A minibinder against the Clp protease adapter ClpS

The binder covered a surface of gammaproteobacterial ClpS, the ATP-dependent Clp protease adapter protein, made up of two helical stretches and the loop leading into the first of them. It began as a 65-residue design with two helices and a C-terminal tail.

Target sequence: MNDEIVIIKASHDDTLVTPKTADPIVQEPPRYRVVLLNDDYTPMDFVVEVLQKFFGKSQHDAVRIMLEVHHQGRGVAGIFTPDIAETKAAMVNDYSRANGHPLTAVTERDD

Starting binder: MDRDERDEILEEFEEMIEELEQEEEEAKDGDHSEDEREELLILLEIMIREFISENKSEGGEAYYL

In silico complex, binder last:
């Protein structure tokens, strides 16, 4: 009686390891931007804080992005996978409202 | 603070940012560019403290987005 029992436990069966049932999207997931929108009531230093706190920006980059929001009406805070971008935008909006500010973050596809 | 004065201060910020970006591009040359970049970053921090992050205990006005 051939005893290959040991080998049988070695995940020799690919179906368990890679049930790659041909996910229709083989490529990397699309990326999304988190975009901050200008308003006339949010303090500039609050925007800098948000960029550092939630997007890990250096002070230099946070000020640059804040000025872009001010001058252009909007600025990109970061690029993430869809779920992370949505979470980041929600965190910014919740944090802003908790601090009494109307600062708004939205997500959009990063072409 | 009136709007013209605010706009002048913000223009100085923008010029500082442009200078930092230019120094960063030139820093590809060597170490002296790194020292100049650090000096500009310190100046930026001072300007932020003085003009954007107004002293709350003195009742300074915030600069709004």

All structures and binding outcomes here were predicted, and none was measured.

At the start, the binder's first helix placed L10 on target M44, E14 on target H71, and I17, L20 and E21 along target H60, V63 and R64. Its second helix ran from target H60 past Q59 and V63 to M44 and D45. The tail made backbone hydrogen bonds with target T42 and M44, and ended with L65 nestled among target N38, T42, V47, M66 and V69. Each candidate was made from the running best and compared with it, and every swap was in the binder.

1. With L10Y and Y64N, the binder was less likely to bind, by the model. Binder L10 had rested on target M44, and binder Y64 on target Y41 and P43. The candidate could not be placed reliably, leaving no new contacts to interpret. Extra bulk beside the methionine or loss of the tail's ring could have been responsible.

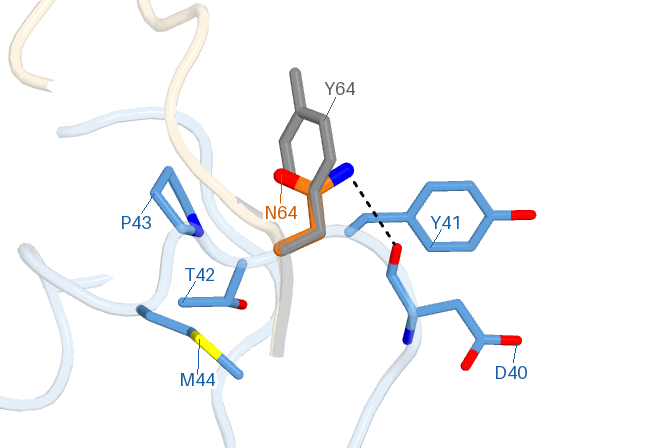
Y64N beside target D40 through M44, with the old side chain gray, the new one orange and target residues blue. The close-ups each come from a single predicted structure, whose polar contacts are dashed; the text counts only contacts that most of the models share.

2. I42S, E45V and I46D improved the modelled interface, and this candidate became the running best. Binder E45 had only grazed target Q59, whereas valine packed against target Q59, H60 and V63. Binder D46 gained a hydrogen bond to target Q59, while position 42 stayed out of steady contact. Binder R49 also engaged target D45, V48 and Q52, although binder I17, L20 and L44 lost some packing. A compact nonpolar residue plausibly suited the surface around target V63 better than glutamate, but the three swaps shared the credit.

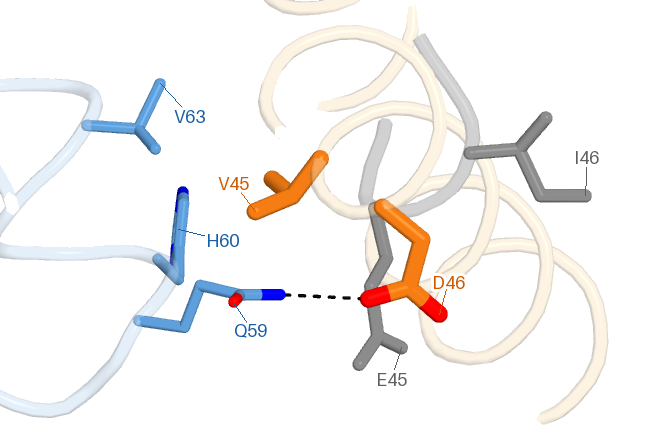
E45V and I46D near target Q59, H60 and V63, with the old binder laid onto the new pose.

3. The predicted effect of I17L and R49I was strongly positive, and both were carried forward. Binder R49 had formed a salt bridge with target D45, hydrogen bonds with Q52 and Q59, and packing contacts with V48 and Q59. Isoleucine simply lay against target Q59 and V63. Binder residue 17 went from brushing target R64 to brushing H60, V63 and L67 as well. Binder V45 left target V63, and binder D46 lost its hydrogen bond. Exposed polar contacts compete with water, so nonpolar packing may have been worth more, though the leucine could also have contributed.

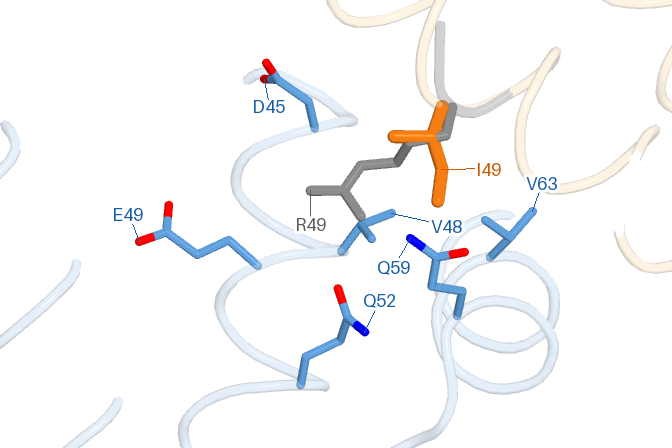
R49I among target D45, V48, E49, Q52, Q59 and V63.

4. After E14D, L41N and Y63G, the modelled interface deteriorated sharply. Binder E14 had packed against target L67 and H71 and hydrogen-bonded to the histidine; the shorter aspartate paired with target R64 instead. Binder N41 still touched target H60. Binder G63 kept the backbone bond to target M44 but had no side chain to cover it. Lost packing and a more flexible tail probably outweighed the gains, which included a hydrogen bond from binder D7 to target H70.

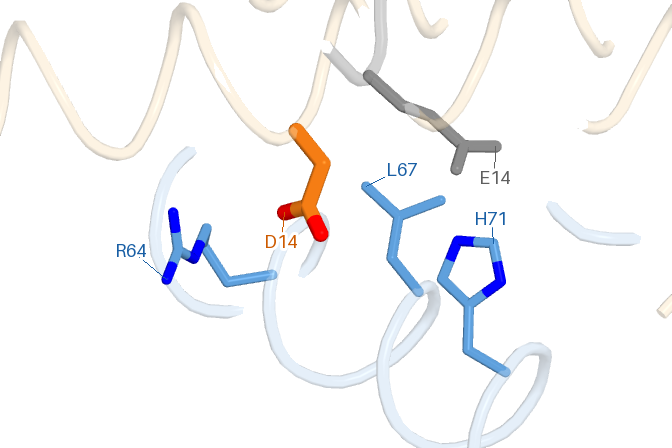
E14D with target R64, L67 and H71.

5. D7E and Y63L made the binder more likely to bind, by the model, and joined the running best. Neither acid at binder position 7 held a steady contact. Binder L63 did what the tyrosine had done, packing against target M44 and bonding to it through the backbone. The contacts did not explain the gain, but they suggested that an aromatic ring was unnecessary here.

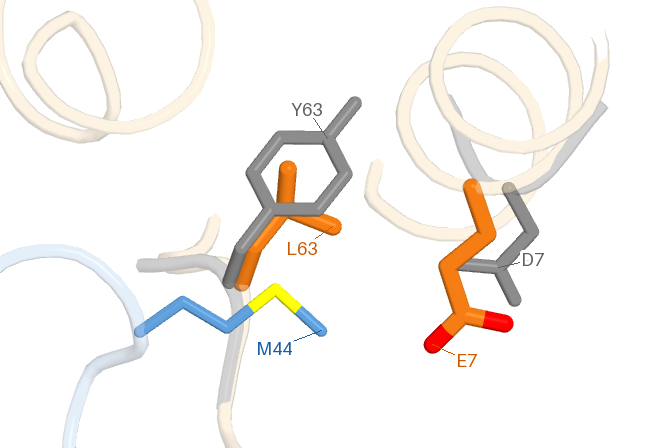
Y63L and D7E, shown with target M44.

6. E21R with E24K had a strongly negative predicted effect. Binder E21 had hydrogen-bonded to target H60 and formed a salt bridge with target R64. Arginine still leaned on the histidine, but lost both polar interactions and brought a positive charge close to target R64. Binder position 24 had no steady contact before or after, so the reversal at 21 was the likelier cause.

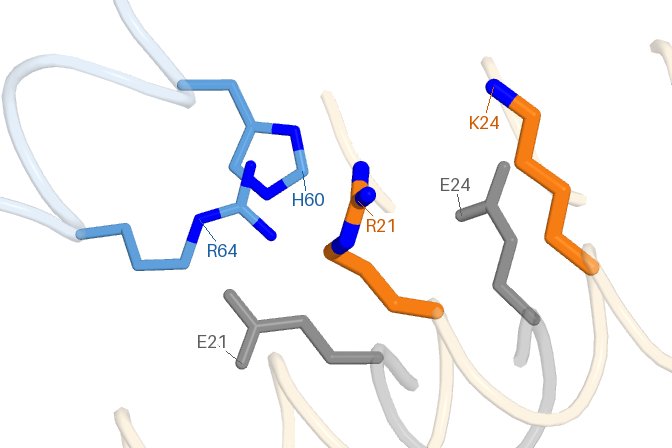
E21R and E24K, shown with target H60 and R64.

7. The candidate carrying E21R, K28V and E39R was far less likely to bind, by the model. This time binder R21 found no lasting partner, and the glutamate's links to target H60 and R64 vanished. Binder positions 28 and 39 stayed off the interface. Losing those links may have been costly even without close repulsion, although the added positive charge overall could also have mattered.

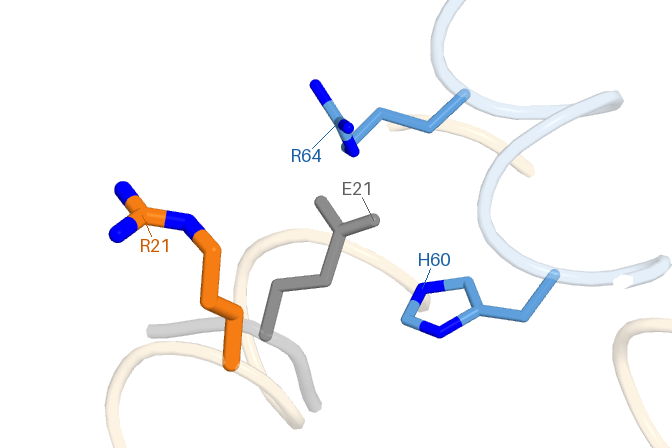
E21R with target H60 and R64.

8. L41Y and I48V caused a large deterioration of the modelled interface. Binder L41 had touched target H60; tyrosine kept that contact and also reached target R64, hydrogen-bonding to it. Meanwhile binder E21 lost its hold on the histidine. The smaller valine at binder position 48 still met target V63. The ring may have disturbed the glutamate's arrangement, and the valine may have filled its space less well.

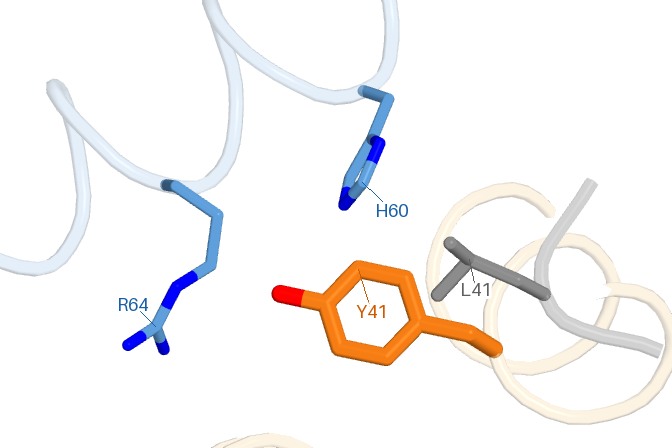
L41Y beside target H60 and R64.

9. When E21R was combined with L41Y, the predicted effect was again strongly negative. Binder Y41 packed against target H60, much as leucine had, while binder R21 held no steady contact. Nothing replaced the salt bridge to target R64, and a new contact between binder I49 and target V48 was apparently poor compensation.

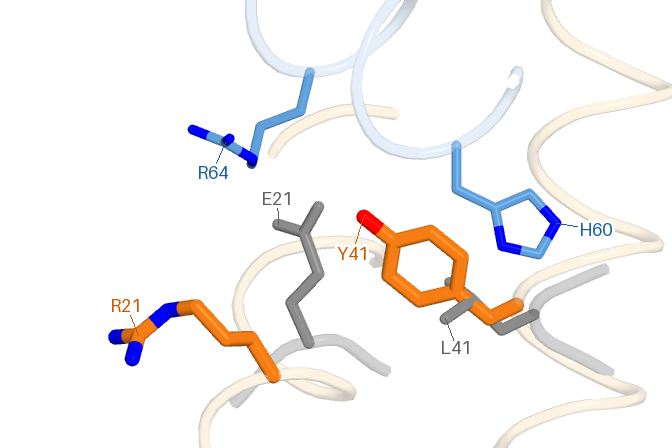
E21R and L41Y with target H60 and R64.

10. E18W, E21G and Y64F left the binder less likely to bind, by the model. Binder E18 had skimmed target R64, but tryptophan settled on nothing, and glycine removed the contacts of binder position 21 with target H60 and R64. Binder F64 stayed on target Y41, T42 and P43 but lost D40, perhaps for want of the hydroxyl. Glycine also tends to destabilize helices, so several causes were plausible.

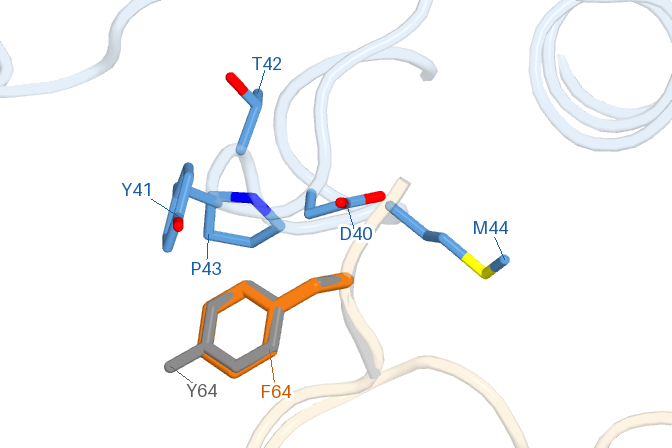
Y64F against target D40 through M44.

11. With L10W, E14Q and L41F, the modelled interface deteriorated. Binder W10 remained on target M44, and binder Q14 kept the hydrogen bond to target H71 while losing L67. Binder residue 41 moved from target H60 to R64, and binder E21 lost its contacts with both, although binder L17 and E18 picked up target L67 and H71, respectively. As in candidate 8, a ring at 41 coincided with a disturbed E21, which hinted at crowding.

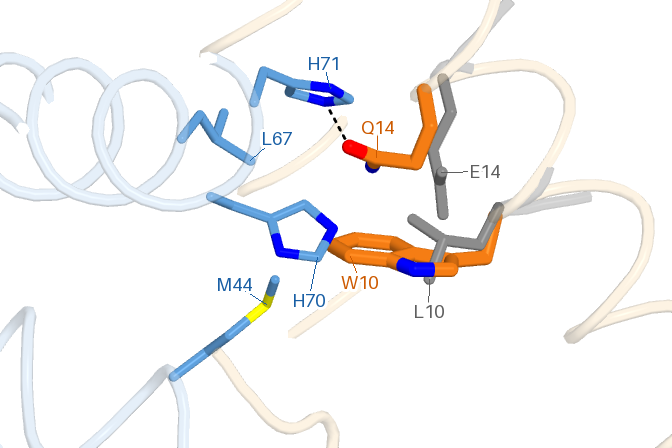
E14Q and L10W near target M44, L67, H70 and H71, with the old binder laid onto the new pose.

12. E21R, S53D and N55A together had a large negative predicted effect. Binder R21 lay against target R64, the glutamate's former salt-bridge partner. Binder S53 had lightly touched target D45, and aspartate now set one acid beside another. Binder position 55 made no steady contact either way. Repulsion at either site could have contributed.

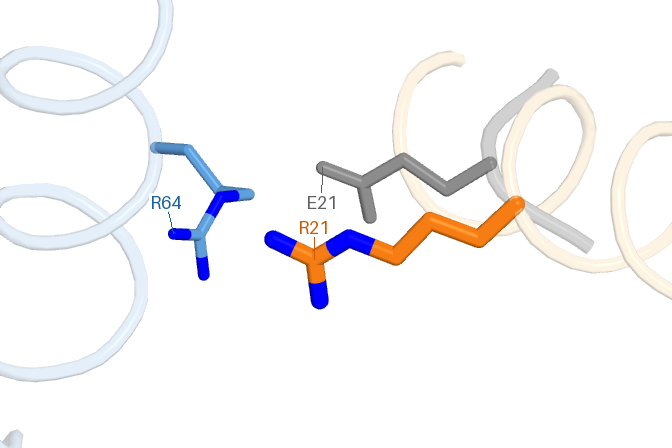
E21R beside target R64, with the old binder laid onto the new pose.

13. Given E11R and I48V, the binder was less likely to bind, by the model. Binder position 11 remained without a steady partner, and position 48 still packed against target V63. Elsewhere, binder E14 lost its packing on target H71 and, along with binder E18, formed a salt bridge with target R64. The contacts gave no clear cause. Both candidates with I48V had fared worse, which suggested a preference for isoleucine without isolating it.

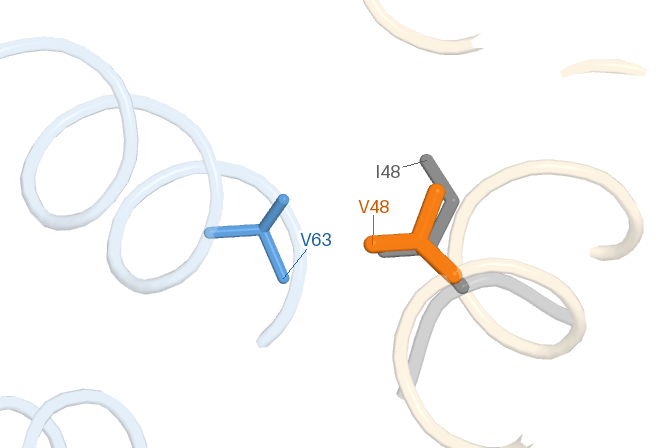
I48V against target V63.

14. M1V and E21R made the modelled interface deteriorate markedly. The binder's first residue had no steady contact in either form, while binder R21 merely grazed target R64 and no longer engaged H60. With its companion swap away from the interface, this was the cleanest indication that exchanging the glutamate for arginine was itself harmful.

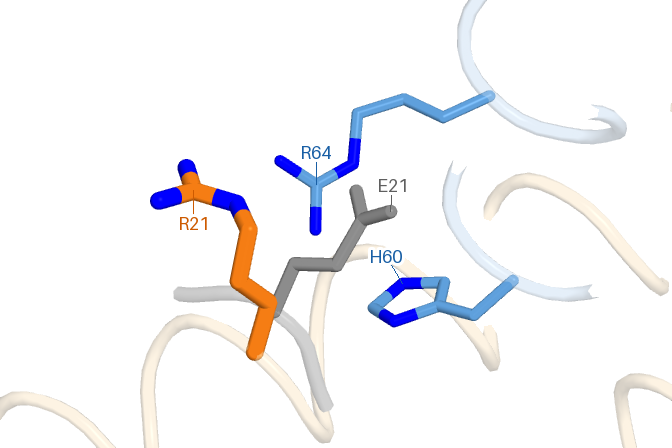
E21R near target H60 and R64.

15. For Y64R and L65R, the predicted effect was negative. Binder Y64 had covered target D40 through P43, and binder L65 had filled the pocket lined by target V47, M66 and V69, with backbone bonds to T42 and H70. Neither arginine kept a steady contact, and binder L63 came away from target M44 too. The tail had let go, probably because a long charged side chain suited neither the loop's rings nor the largely nonpolar pocket.

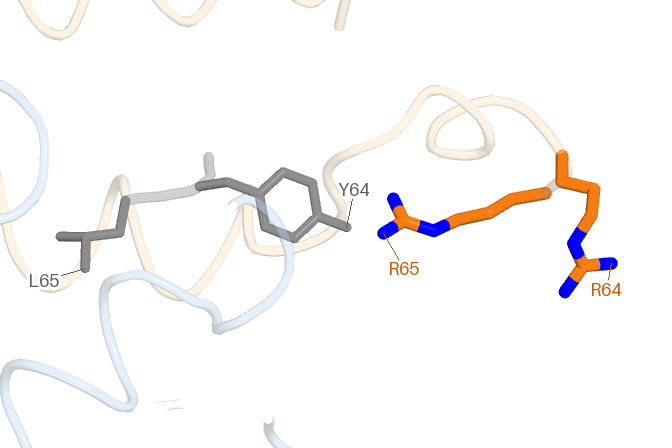
L65R and Y64R, with the old binder laid onto the new pose and no target residue close enough to draw.

16. L41F, Y64L and L65M made the binder much less likely to bind, by the model. Binder F41 stayed on target H60. Binder M65 retained the leucine's contacts and backbone bonds and added target M44, whereas binder L64 kept target Y41 and P43 but lost D40 and T42. Thinner coverage of the loop, methionine's flexibility or the ring at 41 might have hurt, but the modest contact changes did not account for so large a drop.

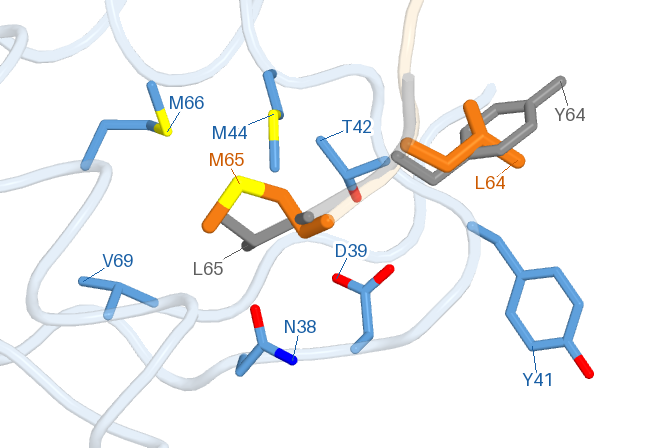
L65M and Y64L among target N38, D39, Y41, T42, M44, M66 and V69.

17. Following E14N and V45L, the modelled interface deteriorated greatly. Binder N14 still touched target H71, but lost the hydrogen bond and the contact with target L67. The larger binder L45 left target Q59 and spread over H60, V63 and R64, while binder E21 and L41 both lost target H60. Binder E11 and D46 gained hydrogen bonds to target H71 and H60, respectively. Too little reach at 14 and too much bulk at 45 was a reasonable reading.

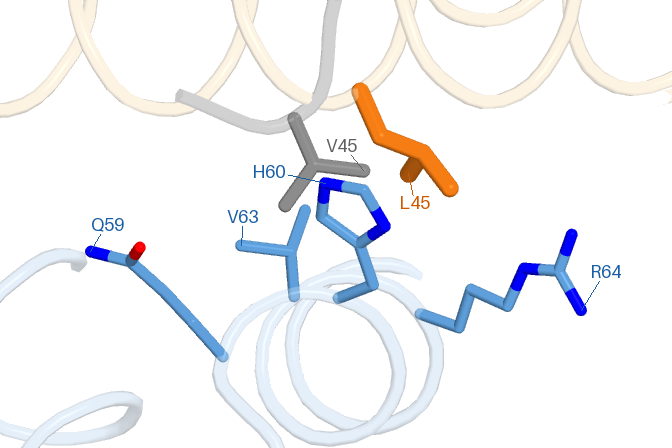
V45L among target Q59, H60, V63 and R64.

The best design overall was candidate 5, carrying D7E, I17L, I42S, E45V, I46D, R49I and Y63L. It was far more likely to bind than the starting design, by the model, and its interface was predicted with confidence.

Final binder: MDRDEREEILEEFEEMLEELEQEEEEAKDGDHSEDEREELLSLLVDMIIEFISENKSEGGEALYL

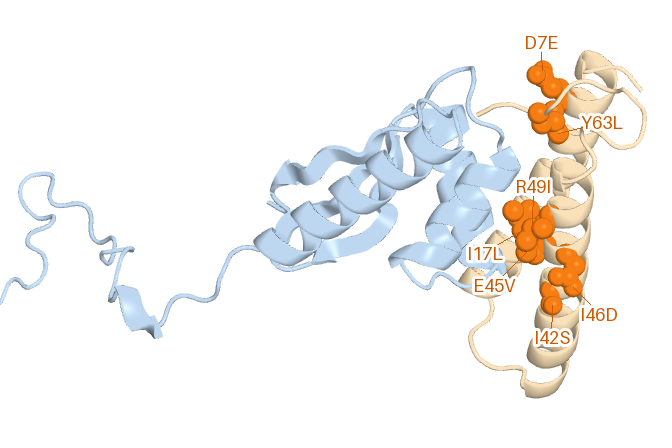
The whole final complex, with the target pale blue, the binder pale orange and side chains that differ from the start as orange spheres.

Against ClpS, the predictions favored a binder whose tail paired its backbone with target T42 and M44, with leucine at 63, tyrosine at 64 across the loop and leucine at 65 in the pocket. Along the binder's helices they favored aliphatic side chains: L41, V45, I48 and I49 over target Q59, H60 and V63, with L10 and I52 on target M44. Two binder glutamates supplied the polar anchors, E14 to target H71 and E21 to target H60 and R64. Because swaps always came in groups, these preferences were inferred, and the best supported was to avoid arginine at binder position 21. The predictions also went against candidates with shorter residues at 14 or 48, rings at 41, leucine at 45, an acid facing target D45, or arginines at the tip of the tail.